The starting design is a nanobody that sits against a bacterial HIRAN domain-containing protein, meeting a short helical stretch and the loops nearby.

Target sequence: MNTMQYQPSRHIMDFHLAGFAYCDGLDVIEELRLGQAVQLVREEGNPHDPDAVAVLYKNTKIGYVPAQYNGLFSTLLYYGHGDILEARIQMVNLETHPERQFRVVVKVTDARGDVGA

Starting nanobody: ELQLVESGGGLVQAGGSLTVSCAASGDISRYDVLGWSRQAPGKERELVAEIYIKGLIYYADTVKGRFTISRDNAKNTLYLQMNSLKPEDTAMYYCAAGVVVNARAIYIHWGQGTQVTVSG

Residues are numbered sequentially along each chain, not by an antibody scheme. Every structure and every verdict on binding here comes from computation, not experiment.

CDR2 supplies much of the starting interface. Its Tyr52, Lys54 and Leu56 lie against the target's Phe20 to Leu26 stretch, while its Glu50 and Tyr58 meet the loop around target His97. Asp32 in CDR1 and Val100 in CDR3 both rest on target Tyr22.

## Val100Leu

What happens when the binder's Val100, resting on target Tyr22, grows into leucine? The modelled interaction gets weaker, and the mutant has no reliably predicted pose. The longer side chain may crowd the tyrosine ring, and the starting design remains the baseline.

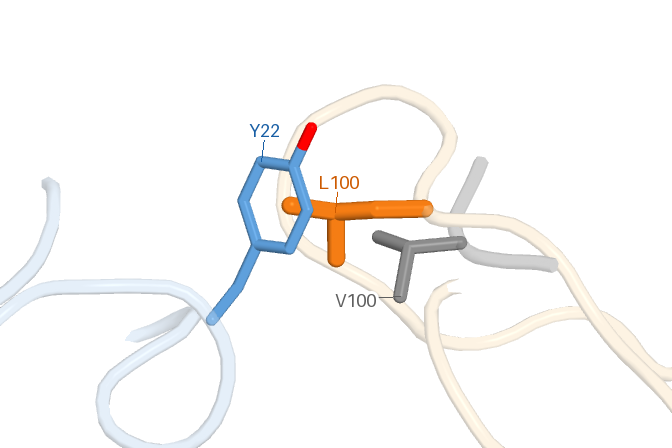
Val100Leu beside target Tyr22, with the old side chain in gray, the new one in orange and the target in blue. Dashes in these pictures mark polar contacts in a single prediction; the text goes by what most predictions agree on, which may be fewer bonds.

## Val100Gly

What if the same valine gives up the side chain that touches target Tyr22? The modelled interaction gets stronger, making this mutant the baseline. Gly100 only grazes the tyrosine, but the backbone of binder Ala105 now hydrogen-bonds to it. Less bulk or more flexibility probably lets CDR3 settle around the ring.

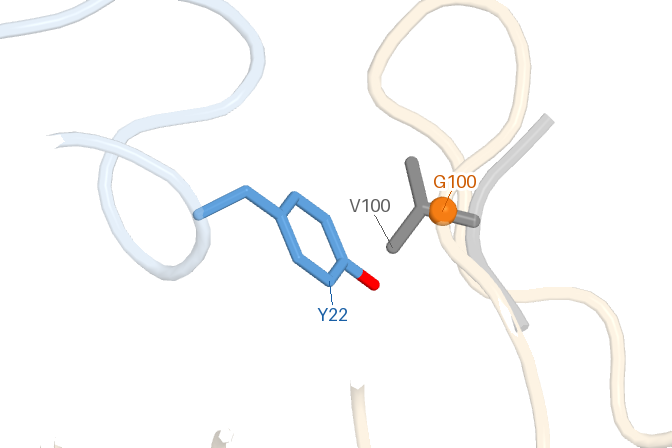
Val100Gly beside target Tyr22.

## Ala103His

In CDR3, Ala103 starts out against target Ala18. Would histidine make more of that spot? The substitution weakens the modelled interaction and is dropped. His103 merely brushes target Ala18, Gly19, Pro66 and Glu99, and the binder's framework Lys64 loses its hydrogen bond to the backbone of target Glu95. The ring may nudge the nanobody out of place.

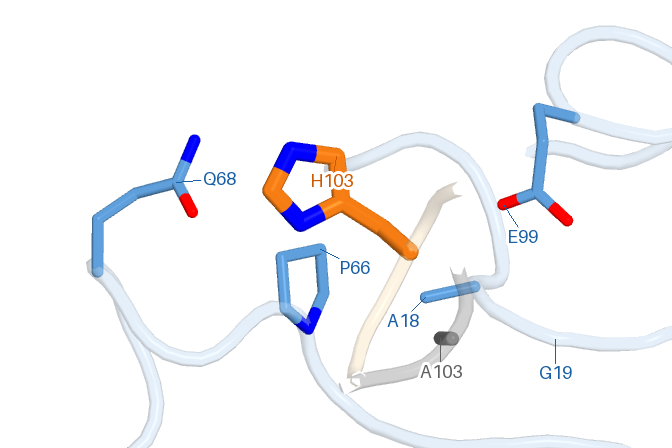
Ala103His among target Ala18, Gly19, Pro66, Gln68 and Glu99.

## Ala105Pro

How does proline fare in place of binder Ala105, whose backbone hydrogen-bonds to target Tyr22? The modelled interaction is about the same, so the baseline stays. Pro105 loses that bond and lightly touches target Tyr22 and His97, while binder Tyr52 gains a hydrogen bond to His97. The loss and gain may cancel.

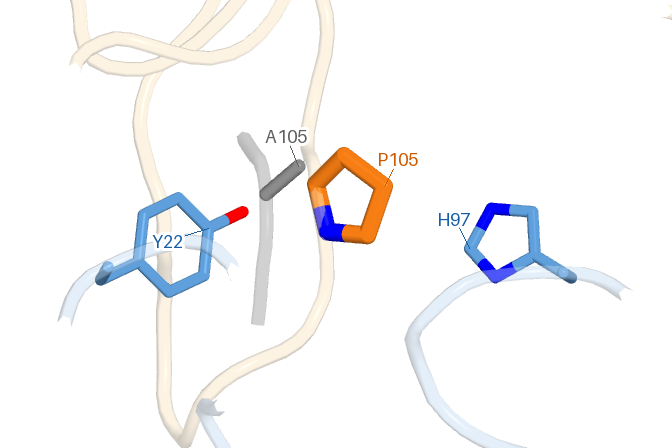
Ala105Pro near target Tyr22 and His97.

## Val101Gly + Ala105Pro + Ile106Glu

Suppose that proline comes with substitutions at CDR3's Val101 and Ile106, neither in steady contact with the target. What then? The modelled interaction gets stronger, and all three enter the baseline.

Pro105 now lies against target Tyr22, Gly101 skims target His48 and Tyr64, and Glu106 finds no lasting partner. Binder Tyr52 again bonds to target His97. Since proline alone changes little, one or both companions probably help reshape the loop.

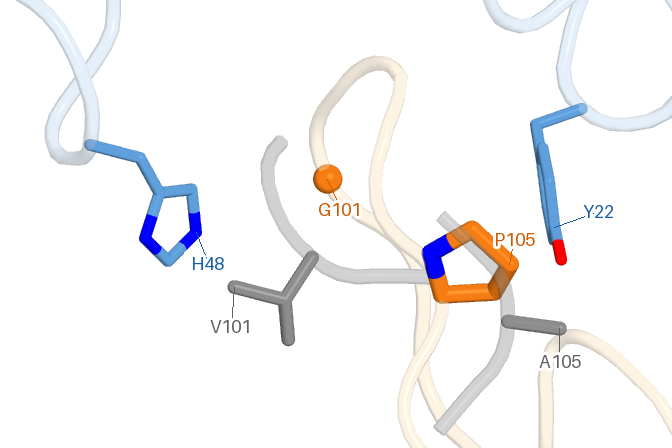
Ala105Pro and Val101Gly with target Tyr22 and His48.

## Tyr58His

Tyr58 in CDR2 covers target Thr96, His97 and Pro98. Can histidine's ring do the same job? The modelled interaction gets much weaker, so tyrosine stays. His58 keeps the contacts with His97 and Pro98 but loses Thr96, suggesting that a smaller, more polar ring covers this loop less well.

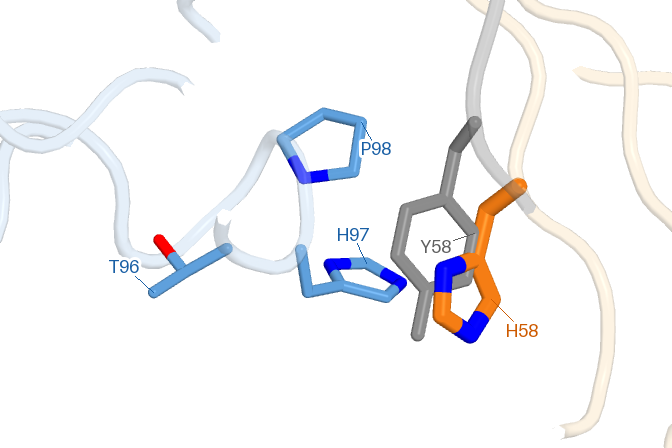
Tyr58His against target Thr96, His97 and Pro98.

## Val33Ile + Tyr52Phe + Gly100Ser

The binder's Val33, in CDR1, and Gly100 hardly reach target Tyr22, while its Tyr52 presses on target Ala21, Tyr22 and Pro98 and bonds to His97. What do three modest substitutions add up to? Together they make the modelled interaction far weaker, and none is kept.

Ile33 still only grazes Tyr22, Ser100 now leans on it, and Phe52 keeps the ring contacts but has no hydroxyl for His97. The lost bond or renewed bulk at position 100 could be responsible, but this mutant cannot separate the causes.

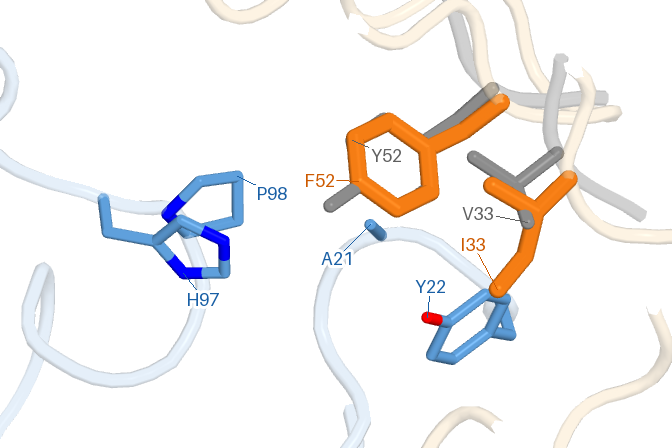
Tyr52Phe and Val33Ile with target Ala21, Tyr22, His97 and Pro98.

## Lys54Trp

Lys54 in CDR2 runs along target Tyr22 and Cys23 and forms a salt bridge with Asp24. Is tryptophan's broad surface a fair trade? The result is a much weaker modelled interaction with no dependable pose. Tryptophan cannot pair with the aspartate's charge, and its bulk may also be hard to fit.

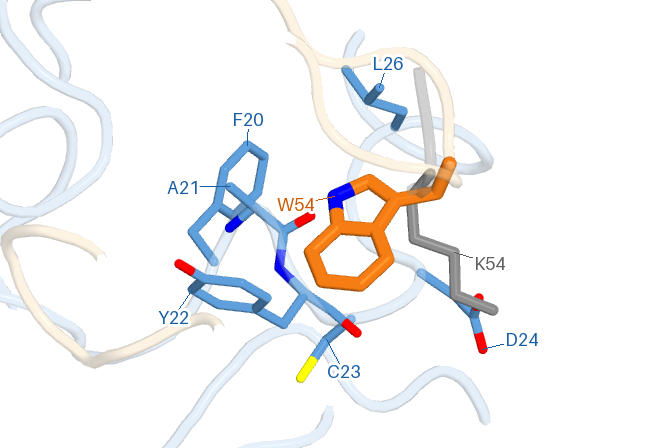
Lys54Trp laid onto the baseline's pose, with target Phe20 through Asp24 and Leu26.

## Glu50Gln

Binder Glu50 hydrogen-bonds to target His97. Will glutamine, similar in shape but neutral, serve as well? The modelled interaction weakens sharply. Gln50 still bonds to His97, although binder Tyr52 no longer does. A negative carboxylate may hold the histidine in place better than an amide can.

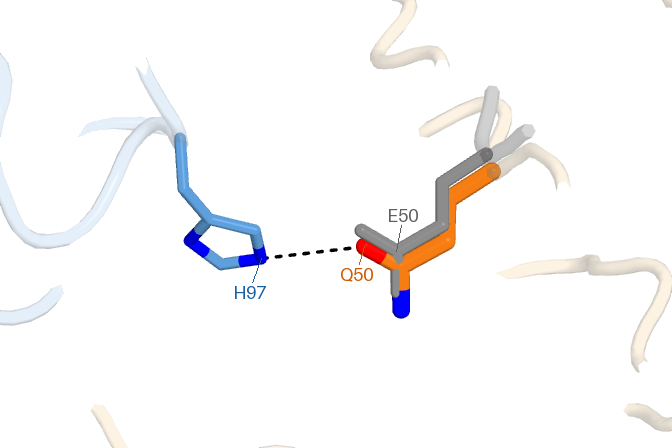
Glu50Gln beside target His97.

## Tyr52Pro + Lys54Val + Tyr58Leu

Between them, these CDR2 residues touch target Ala21 through Asp24 and the loop around His97. How do smaller, nonpolar replacements fare? The modelled interaction gets far weaker, and the mutant cannot be placed with confidence. Losing both rings and the charge probably strips away much of the interface, though no single substitution can be blamed.

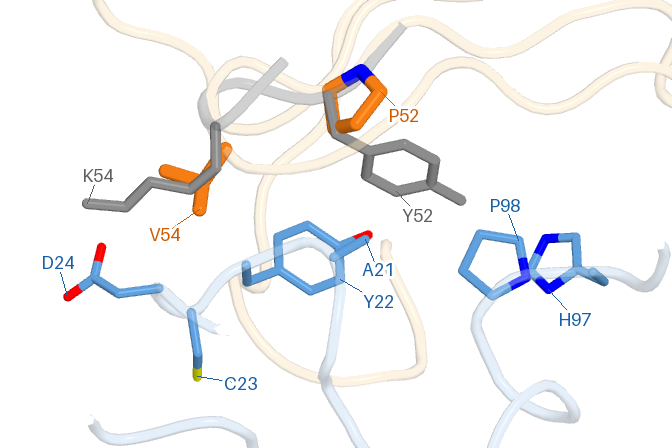
Lys54Val and Tyr52Pro laid onto the baseline's pose, with target Ala21 through Asp24, His97 and Pro98.

## Glu50Arg

What if binder Glu50 faces its partner, target His97, as a long, positive arginine? The modelled interaction is much weaker. Arg50 scarcely meets the histidine, binder Tyr52 loses its bond there, and binder Leu56 comes off target Phe20. Taken with glutamine, this suggests that the site prefers an acid, and Glu50 stays.

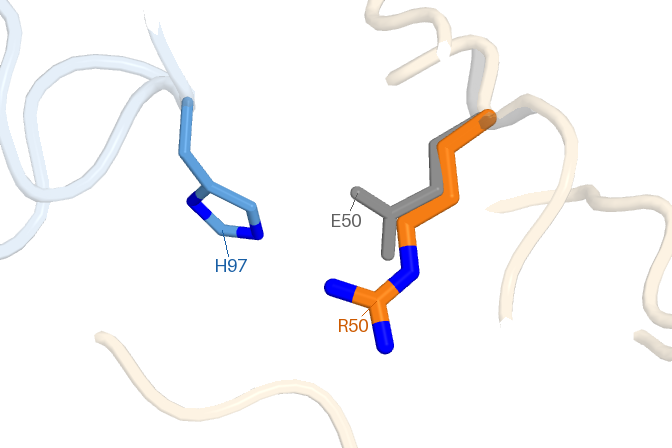
Glu50Arg beside target His97.

## Lys54Phe

Can phenylalanine, smaller than tryptophan, replace binder Lys54 against target Tyr22, Cys23 and Asp24? It leaves the modelled interaction far weaker than the baseline's. Phe54 retains the packing against Tyr22 and Cys23 but makes no salt bridge, so the missing charge is the likely problem for both aromatic replacements.

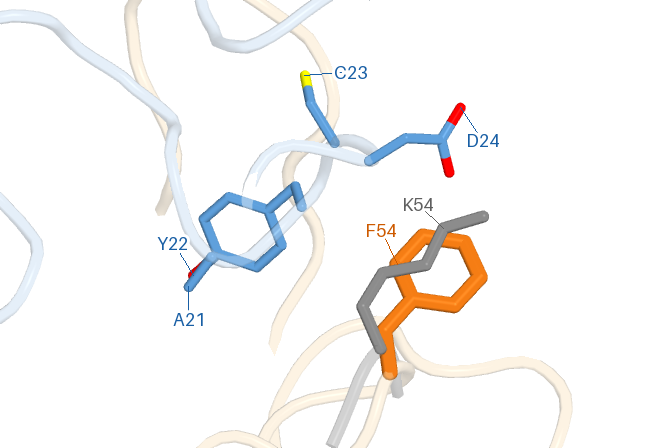
Lys54Phe with target Ala21, Tyr22, Cys23 and Asp24.

## Tyr52Ile

Binder Tyr52 spans target Ala21, Tyr22, His97 and Pro98. Would a branched hydrophobic side chain suit that space? The modelled interaction gets much weaker, and the pose becomes uncertain. Isoleucine probably lacks the reach and flat face needed to join these two parts of the target.

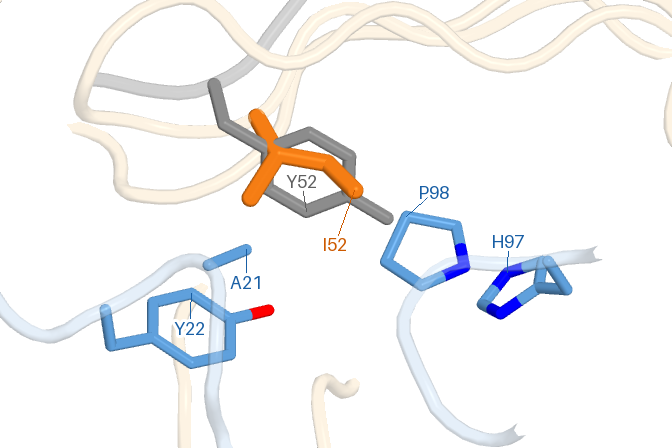
Tyr52Ile laid onto the baseline's pose, with target Ala21, Tyr22, His97 and Pro98.

## Tyr52Gly

And if binder Tyr52 becomes glycine, leaving those same target residues more room? The modelled interaction weakens greatly, again with no trustworthy pose. Removing the ring likely leaves a gap in the middle of the interface, and the baseline keeps its tyrosine.

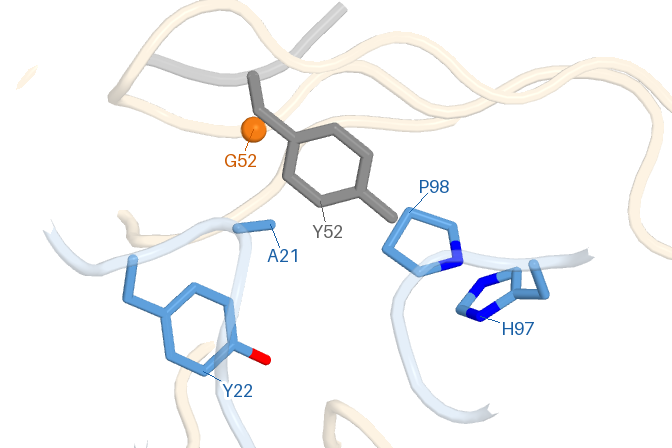
Tyr52Gly laid onto the baseline's pose, with target Ala21, Tyr22, His97 and Pro98.

## Ala103Ser

In the current baseline, CDR3's Ala103 has no steady contact with the target. Does adding a hydroxyl matter? The modelled interaction gets much stronger, and this mutant becomes the baseline.

Ser103 nestles against target Ala67 and hydrogen-bonds to its backbone, while its own backbone bonds to target Tyr22. Further backbone bonds appear, from binder Gly101 to target Asn46 and Tyr64 and from binder Asn102 to target Tyr22. A small polar side chain seems to anchor the whole loop where the bulkier histidine did not, although histidine was tried in an earlier version of CDR3.

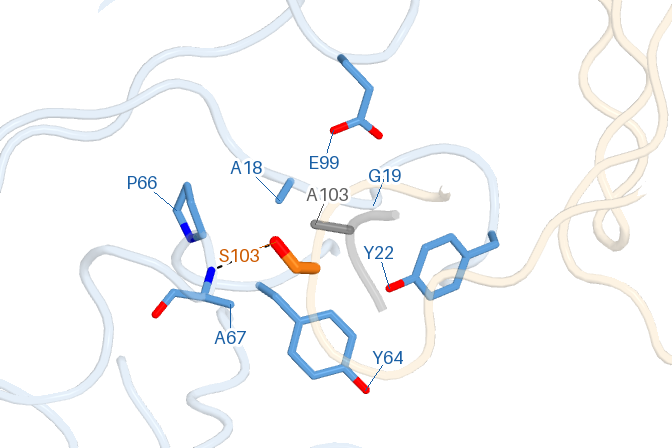
Ala103Ser among target Ala18, Gly19, Tyr22, Tyr64, Pro66, Ala67 and Glu99.

## Tyr52Phe + Arg104Pro + Pro105Ser

Binder Tyr52 now rests on target Ala21 and Pro98, binder Arg104 on target Glu99, and binder Pro105 on target Tyr22 and Glu99. What follows from changing all three? The modelled interaction becomes far weaker, and the baseline stands.

Phe52 keeps its packing and adds Tyr22, Ser105 hydrogen-bonds to Tyr22, and Pro104 hardly reaches Glu99. Binder Asn102 gains contact with target Tyr64, but binder Ile53 leaves Tyr22, and binder Gly101 loses its backbone bonds to target Tyr22 and Asn46. Moving the proline may distort CDR3, though none of these substitutions is tested alone.

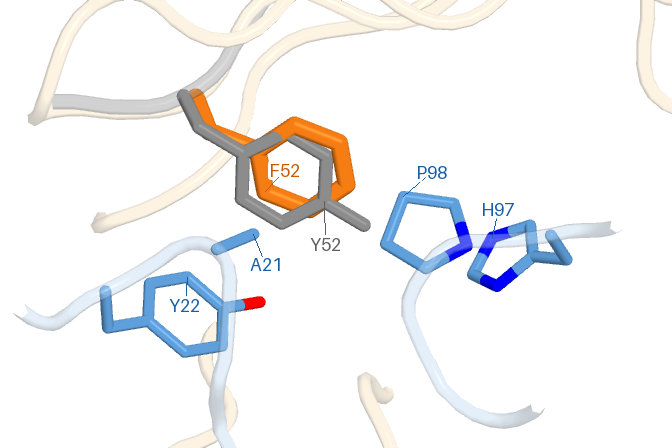
Tyr52Phe with target Ala21, Tyr22, His97 and Pro98.

## What this target wants

The best design carries Val100Gly + Val101Gly + Ala103Ser + Ala105Pro + Ile106Glu, all in CDR3. Its modelled interaction is much stronger than the starting design's, and its interface is confidently predicted.

Final nanobody: ELQLVESGGGLVQAGGSLTVSCAASGDISRYDVLGWSRQAPGKERELVAEIYIKGLIYYADTVKGRFTISRDNAKNTLYLQMNSLKPEDTAMYYCAAGVGGNSRPEYIHWGQGTQVTVSG

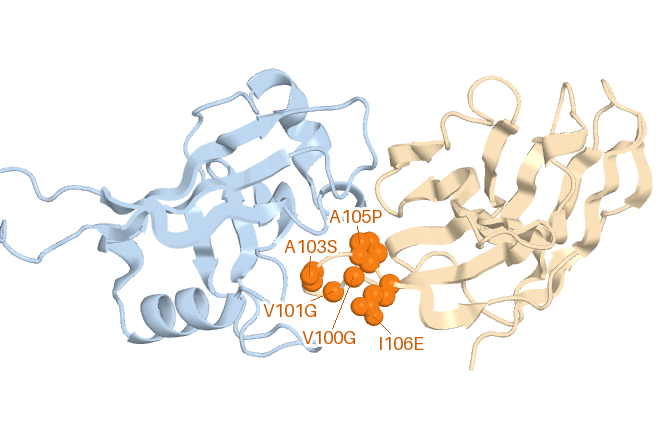
The final complex, with the target in pale blue, the binder in pale orange and the side chains that differ from the start as orange spheres.

The predictions favor preserving the binder's CDR2: acidic Glu50 for target His97, positive Lys54 for target Asp24, and tyrosines at 52 and 58 against the patch around target Ala21 and Pro98. In CDR3, they favor a loop whose backbone can approach target Tyr22, Asn46 and Tyr64, with glycine at 100 and a small hydrogen-bonding serine at 103 for target Ala67. The binder's Gly101, Pro105 and Glu106 are supported only as a group.

The same predictions argue against bulky side chains at binder positions 100 and 103, against shrinking or removing the rings at 52 and 58, and against giving up the charge at 50 or 54.